# Editing a nanobody against a Rhizobium DUF86 protein

The target is a DUF86 domain-containing protein from an unclassified Rhizobium, possibly one domain of it.

Target sequence: MSEIDRLLDYLHRMQSAATQAIDFTRDLQPDAFERDTKTQMAVAMAFVLIGEAATRLSSRFPDFVADHPEIAWAKIRGMRDLIAHDYGELDMPVVWRTLKNELPVLIDLISQLHSRRMQGE

Starting nanobody: QVQLQESGGGLVQAGGSLRLSCAAAGRTGSIYAMGWFRQAPGKEREFVGTMYLRDGSTYYADSVKGRFIISRDNAKNTVYLQMNSLKPEDTAVYYCAAGNLLSLRPGGYDYWGQGTQVTVSS

Co-folded model of the target and the binder:
């Protein structure tokens, strides 16, 4: 696998996990999500997958990370660690806002970066 | 939720020093950064400085570099702003802010204190 193929794979993993988290909550209202511990855990696992891919991407491609400060790389990496070690510290109203307001933006940013790298190899 | 409480504001002469404190309570384990903003009357709130809690690194606005120092007391979930060589233009309400790790936007702050007044007389 080329270095560019590896970068694109990490970007795809982040996008795919973010899309799954949105899909899990597509038909929920905030109060329903707050009561739904099963869906909360599914979303949390998707967040772990986003963070894991971002961690591998940051380790392998530090210049790419530095060139794209529009993505909150350090927060995304730390998110995986928080969930793995301190799940009870998750503020579910913040998780919900992230799902509805921030994850779609992240997906769009990743999609633009993926397309540019595919074309500009 | 996270609650932030500032203290330490007051009146000080130009050239003087003041130390602000911000105590965090609640679900503090998800806080990735704690920082300071200020707002003078009739102006927009402006960034002063922040500390990233994972590694203790600090970043400051150009207008305060070398004069303001952010530190912390991990045992008390408290961040401090040491303000030295104060100028009349530093007069403002100072707000403590904290960013939740799960808010995935760059530089986002989710929790705000009520503010503490700092007045620097000439």
């Amino acid at each position: 696998m080329s270095e560019i193929d590896r970068l694109l794979d990490y970007l795809h993993r982040m996008q795919s996990a973010a899309t799954q988290a949105i899909d899990f909550t597509r038909d929920l209202q905030p109060d329903a999500f707050e009561r739904d511990t099963k869906t909360q855990m599914a979303v949390a696992m998707a967040f772990v997958l986003i963070g894991e891919a971002a961690t591998r991407l940051s380790s392998r491609f530090p210049d790419f990370v530095a060139d794209h400060p529009e993505i909150a790389w350090a927060k995304i990496r730390g998110m995986r660690d928080l969930i793995a070690h301190d799940y009870g510290e998750l503020d579910m109203p913040v998780v919900w806002r992230t799902l509805k307001n921030e994850l779609p933006v992240l997906i769009d940013l990743i999609s633009q970066l993926h397309s540019r790298r595919m074309q500009g190899e | 939720q996270v609650q932030l409480q500032e203290s330490g504001g007051g009146l000080v002469q130009a050239g003087g020093s003041l130390r602000l404190s911000c105590a965090a309570a609640g679900r503090t384990g998800s806080i990735y950064a704690m920082g300071w903003f200020r707002q003078a009357p009739g102006k927009e709130r402006e960034f002063v400085g922040t500390m990233y809690l994972r590694d203790g690194s600090t970043y400051y606005a150009d207008s305060v570099k070398g004069r303001f120092i952010i530190s912390r007391d991990n045992a008390k979930n408290t961040v401090y702003l040491q303000m030295n060589s104060l100028k009349p233009e530093d007069t403002a309400v100072y707000y403590c802010a904290a960013g939740n790790l799960l808010s995935l936007r760059p530089g986002g702050y989710d929790y705000w204190g009520q503010g503490t007044q700092v007045t620097v007389s000439s």

The site combines helical residues, including the target's Lys75, Met79, Leu82, Thr98 and Glu102, with loop residues such as Glu70, Glu89 and Asp91. Numbering is sequential along each chain and follows no antibody scheme.

All structures and effects on binding here are computed, not measured. Each variant edits the incumbent, the best binder so far, and is compared with it.

## Tyr111 to Arg

Problem: How does Tyr111 to Arg, in CDR3, affect the starting design?

Solution: The variant is a far poorer predicted binder. Tyrosine hydrogen-bonds to the target's Asp91. Arginine could in principle pair with that carboxylate, but no reliable pose emerges, so a complementary charge is apparently not enough. The starting design stays.

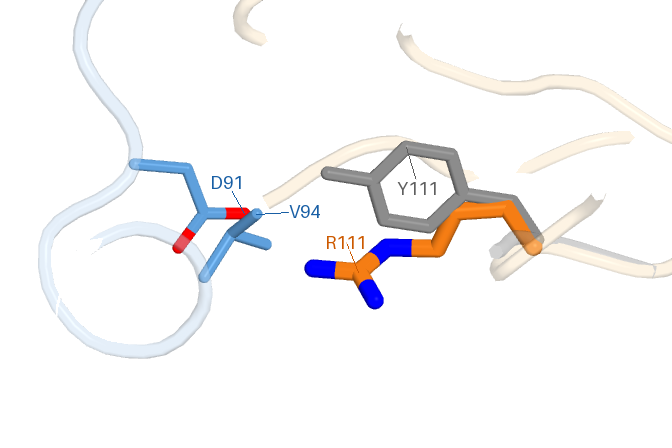
Tyr111 to Arg, overlaid on the earlier pose near target Asp91 and Val94, with the old side chain gray, the new one orange and target residues blue. Only one of the repeated predictions is pictured each time, with dashes for its possible hydrogen bonds; some don't hold up in repeat predictions, and the text doesn't count them.

## Ser30 to Lys and Pro106 to Leu

Problem: What follows from Ser30 to Lys in CDR1 with Pro106 to Leu in CDR3?

Solution: The calculation strongly disfavors the pair. Serine only grazes the target's Leu82 and Glu89, while proline rests against its Glu70 and Ala72. Losing proline's rigidity may matter, but the variant cannot be placed reliably and neither edit is isolated.

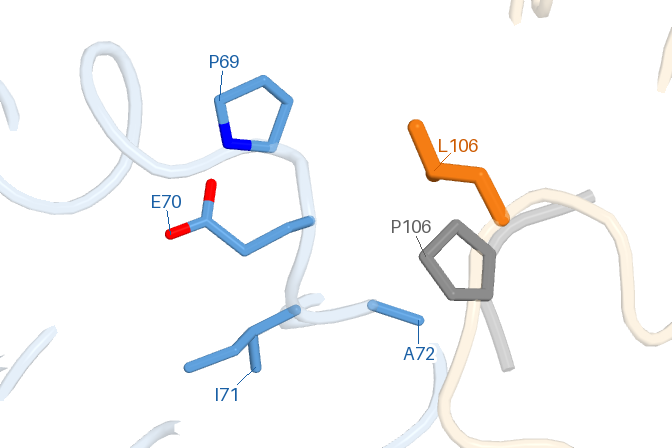
Pro106 to Leu beside target Pro69, Glu70, Ile71 and Ala72.

## Gly108 to Asp

Problem: Does Gly108 to Asp, in CDR3, help?

Solution: It ranks worse. Like glycine, aspartate merely brushes the target's Lys75, forming no salt bridge. Some packing is gained elsewhere, but CDR1 loses hydrogen bonds to the target's Gly88 and Glu89, suggesting an unhelpful shift in pose.

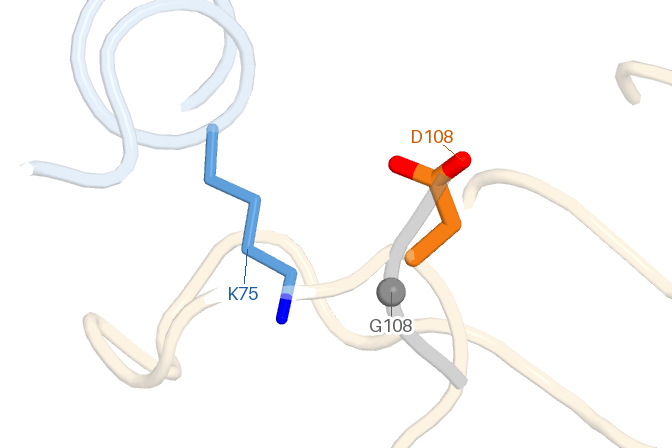
Gly108 to Asp near target Lys75, with the old binder overlaid on the new pose.

## Leu101 to Tyr and Asp110 to Gly

Problem: How does CDR3 respond to Leu101 to Tyr with Asp110 to Gly?

Solution: The modelled interface deteriorates sharply, leaving no dependable pose. Leucine lies against the target's Lys75, Gly78, Met79 and Leu82, and aspartate forms a salt bridge with its Arg97. Crowding by the ring, loss of the charge, or both could be responsible.

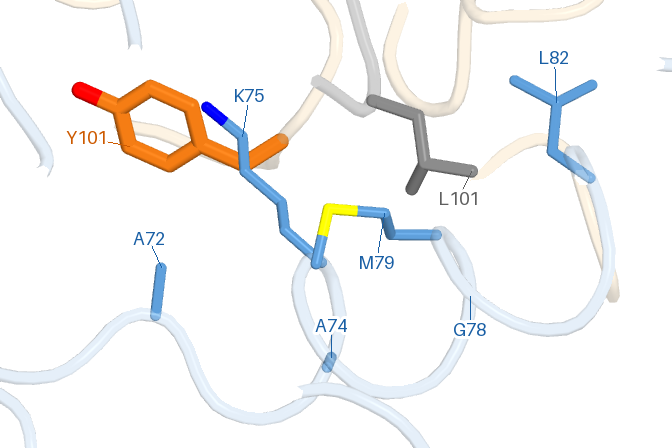
Leu101 to Tyr, overlaid on the earlier pose among target Lys75, Gly78, Met79 and Leu82.

## Gly99 to Glu

Problem: What does Gly99 to Glu do in CDR3?

Solution: It gives a better predicted binder. Glycine has no consistent target contact, whereas glutamate lies along the target's Lys75 and forms a salt bridge with it. That pairing probably outweighs some lost packing at the binder's Leu104. This variant becomes the incumbent.

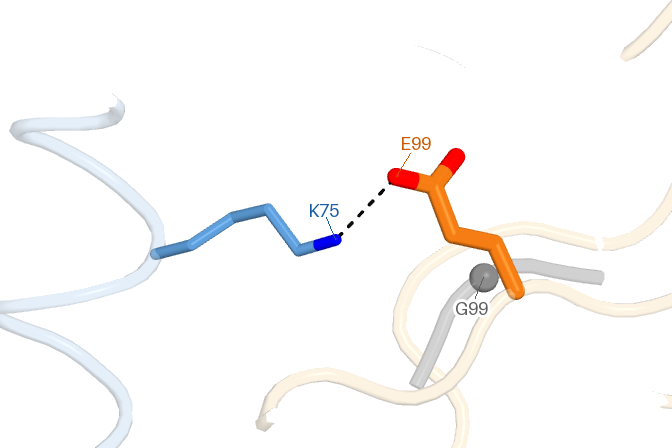
Gly99 to Glu beside target Lys75.

## Arg27 to His and Ser103 to Thr

Problem: How do Arg27 to His in CDR1 and Ser103 to Thr in CDR3 fare together?

Solution: The modelled interface improves. Histidine gives up arginine's hydrogen bonds to the target's Gly88 and Leu90 backbone but still touches Asp91. Threonine keeps serine's backbone hydrogen bond to target Lys75. New packing by the binder's Tyr32, Leu102 and Leu104 may explain the gain, though neither edit can take sole credit. Both are carried forward.

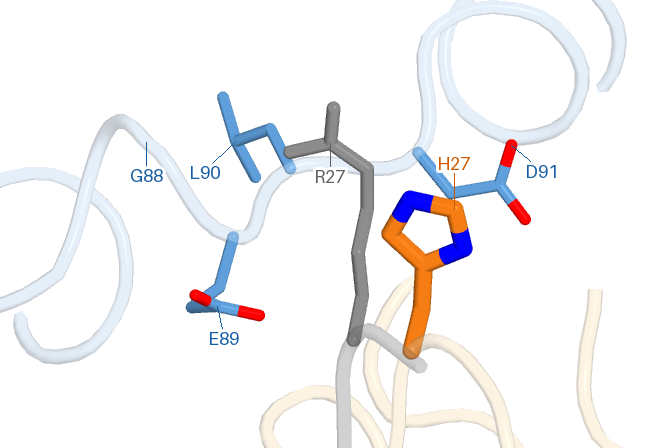
Arg27 to His near target Gly88, Glu89, Leu90 and Asp91.

## Arg105 to Asn

Problem: What is the effect of Arg105 to Asn in CDR3?

Solution: The calculation disfavors it. Arginine makes a salt bridge with the target's Glu102 and a backbone hydrogen bond to its Lys75. Short, neutral asparagine keeps neither and hardly reaches Glu102, so length and positive charge both seem useful here.

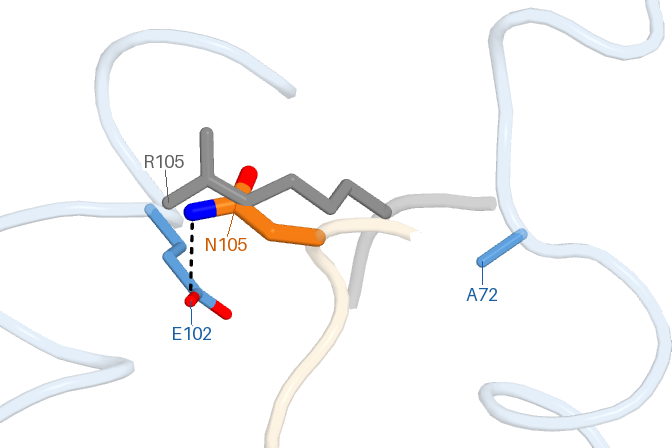
Arg105 to Asn near target Ala72 and Glu102.

## Leu101 to Ser

Problem: Where does Leu101 to Ser leave the design?

Solution: It ranks far worse. Leucine's packing across the target's Lys75, Gly78, Met79 and Leu82 dwindles to glancing contact with Lys75 and Leu82. Small, polar serine presumably leaves this hydrophobic patch uncovered, and hydrogen bonds gained elsewhere do not compensate.

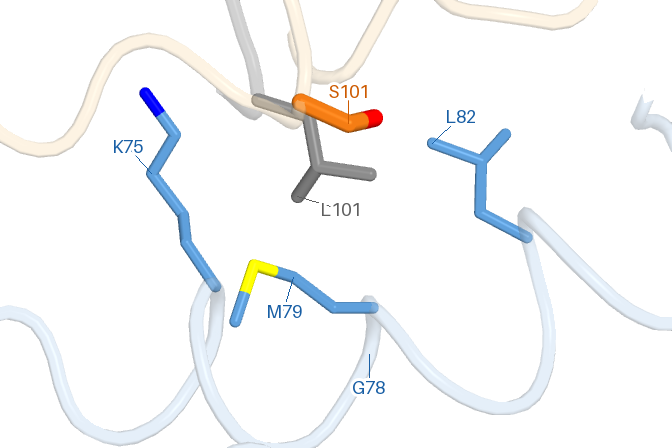
Leu101 to Ser among target Lys75, Gly78, Met79 and Leu82.

## His27 to Tyr and Thr103 to Ile

Problem: What happens with His27 to Tyr and Thr103 to Ile?

Solution: The result is a much poorer predicted binder. Tyrosine extends histidine's contact with the target's Asp91 to Pro93 and Val94, and isoleucine keeps the backbone hydrogen bond to its Lys75. The binder's Tyr32 comes away from target Ala74 and Lys75, but the contacts do not clearly explain so large a drop.

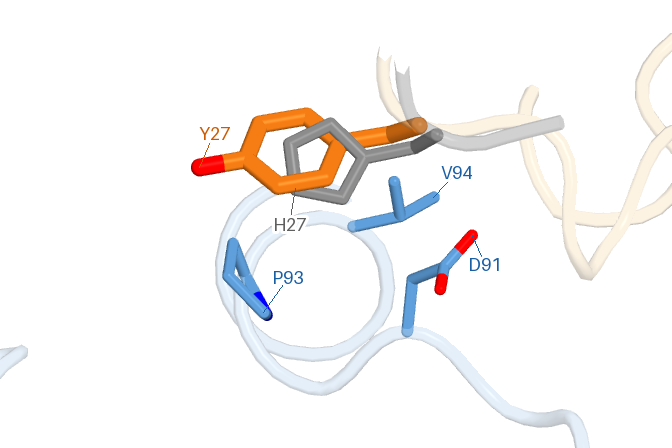
His27 to Tyr near target Asp91, Pro93 and Val94, with the old binder overlaid on the new pose.

## Leu104 to His and Arg105 to Gln

Problem: How do the adjacent CDR3 edits Leu104 to His and Arg105 to Gln compare with the incumbent?

Solution: They are heavily disfavored, and no trustworthy pose is found. Leucine nestles among the target's Lys75, Ile76, Met79 and Thr98, where a polar ring may fit badly. Glutamine also lacks the charge for arginine's salt bridge to target Glu102. Either change could contribute.

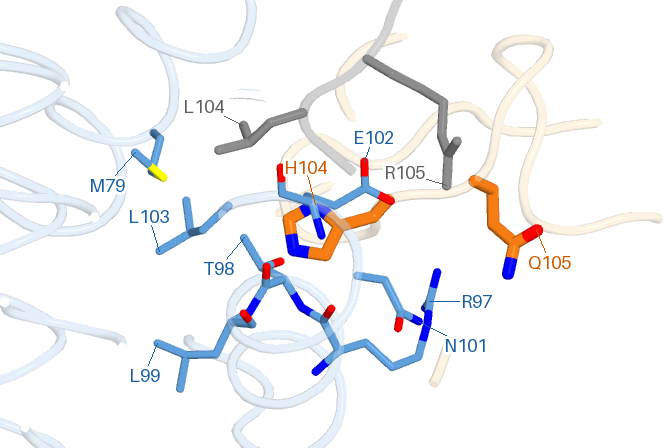
Leu104 to His and Arg105 to Gln, overlaid on the earlier pose near target Met79, Thr98 and Glu102.

## Leu104 to Phe

Problem: What does Leu104 to Phe do alone?

Solution: The modelled interface deteriorates greatly. Phenylalanine still touches the target's Ile76, Met79 and Thr98, trading Lys75 for Ala72 and Glu102. However, the binder's Arg105 loses its backbone hydrogen bond and Pro106 its packing. The bulkier ring seems to displace the neighboring loop, so shape appears to matter alongside hydrophobicity.

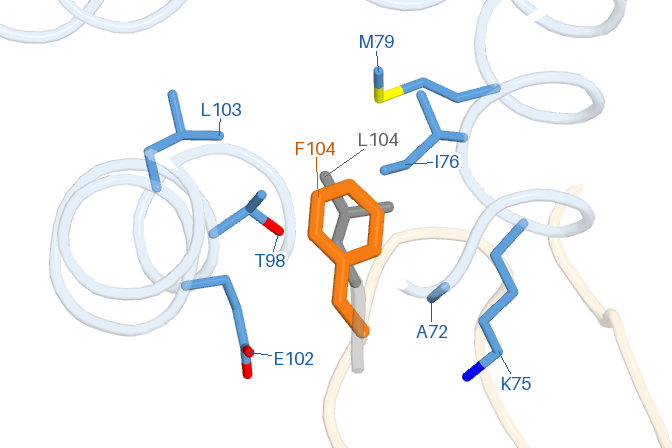
Leu104 to Phe among target Ala72, Ile76, Met79, Thr98 and Glu102.

## Asn100 to Val and Thr103 to Leu

Problem: Is CDR3 helped by Asn100 to Val with Thr103 to Leu?

Solution: This variant ranks worse. Valine makes a backbone hydrogen bond to the target's Lys75, which asparagine only skims, and leucine adds packing on target Val94 and Arg97. Yet the binder's Leu101 loses target Met79, perhaps a costlier change than those gains can offset.

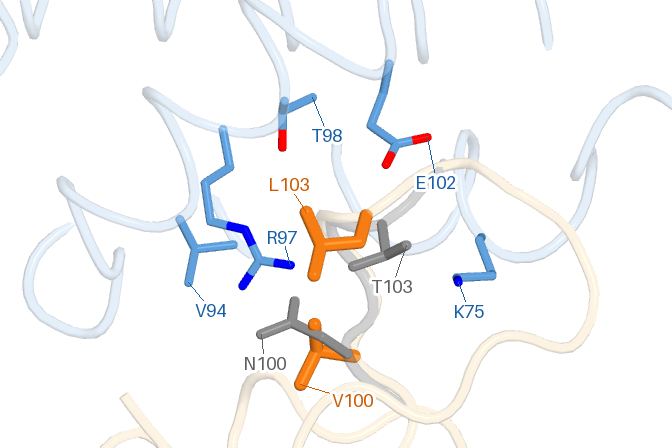
Asn100 to Val and Thr103 to Leu near target Lys75, Val94 and Arg97.

## Leu101 to Asp and Leu104 to Tyr

Problem: What comes of Leu101 to Asp with Leu104 to Tyr?

Solution: The calculation ranks the pair far worse and settles on no reliable pose. Both leucines pack against the target's Lys75 and Met79. Burying a charge at one position and a large ring at the other is probably costly, though their separate effects are unknown.

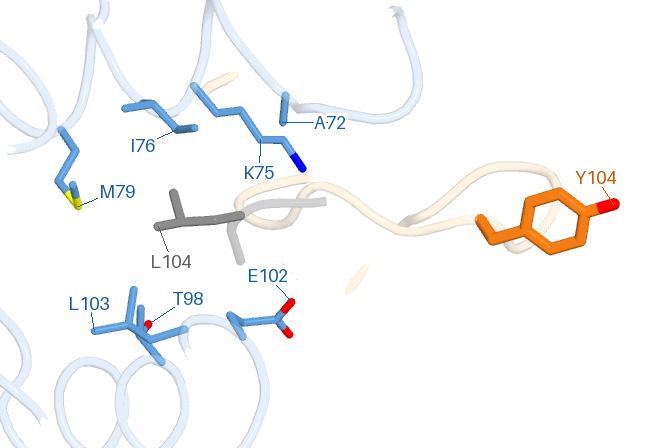
Leu104 to Tyr, overlaid on the earlier pose near target Lys75, Ile76, Met79 and Thr98.

## Gly29 to Asn

Problem: How does Gly29 to Asn, in CDR1, fare?

Solution: The calculation favors it, and it becomes the incumbent. Glycine grazes the target's Leu82, and asparagine also lightly touches Asp86 and Glu89. The binder's Leu102 gains packing on target Leu82, hinting at an indirect benefit, but these faint contacts leave the cause uncertain.

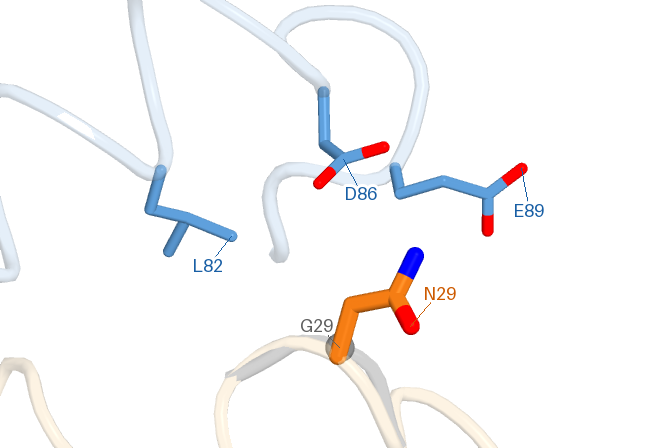
Gly29 to Asn near target Leu82, Asp86 and Glu89.

## Asn100 to Gly

Problem: What does Asn100 to Gly do in CDR3?

Solution: It ranks about the same. Asparagine only skims the target's Lys75 and Val94, while glycine makes a backbone hydrogen bond to Lys75. The side chain seems to contribute little, and the incumbent stays.

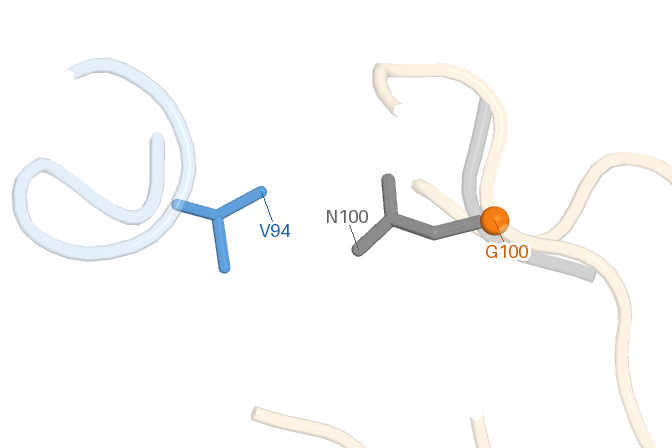
Asn100 to Gly near target Val94.

## The resulting design

The best design carries Arg27 to His, Gly29 to Asn, Gly99 to Glu and Ser103 to Thr. It is a far better predicted binder than the start, with a confidently modelled interface.

Final sequence: QVQLQESGGGLVQAGGSLRLSCAAAGHTNSIYAMGWFRQAPGKEREFVGTMYLRDGSTYYADSVKGRFIISRDNAKNTVYLQMNSLKPEDTAVYYCAAENLLTLRPGGYDYWGQGTQVTVSS

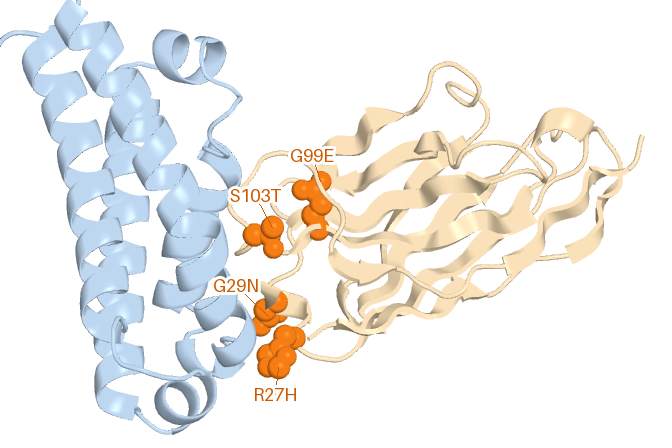
The final complex, with the target pale blue, the binder pale orange and side chains that differ from the start as orange spheres.

## What this target wants

The predictions favor a hydrophobic CDR3 core over the target's Met79, formed by the binder's Leu101, Leu102 and Leu104. Leucine ranks best among the residues tried at 101 and 104, while Leu102 is never edited.

Around that core, they favor charges that reach a partner: binder Glu99 with target Lys75, and binder Arg105 with target Glu102. Binder Arg54 also pairs with target Asp81, though its value is untested. At the edges, the favored binder has His27 against target Asp91, Pro106 against target Glu70 and Ala72, a small polar asparagine at 29 and threonine at 103. Binder position 100 tolerates glycine.

The calculations argue against shrinking the binder's Leu101, putting a ring at 104, replacing Arg105 with a neutral amide, or introducing Asp108 or Arg111. Larger hydrophobic residues at 103 are also disfavored, although only tested alongside other edits.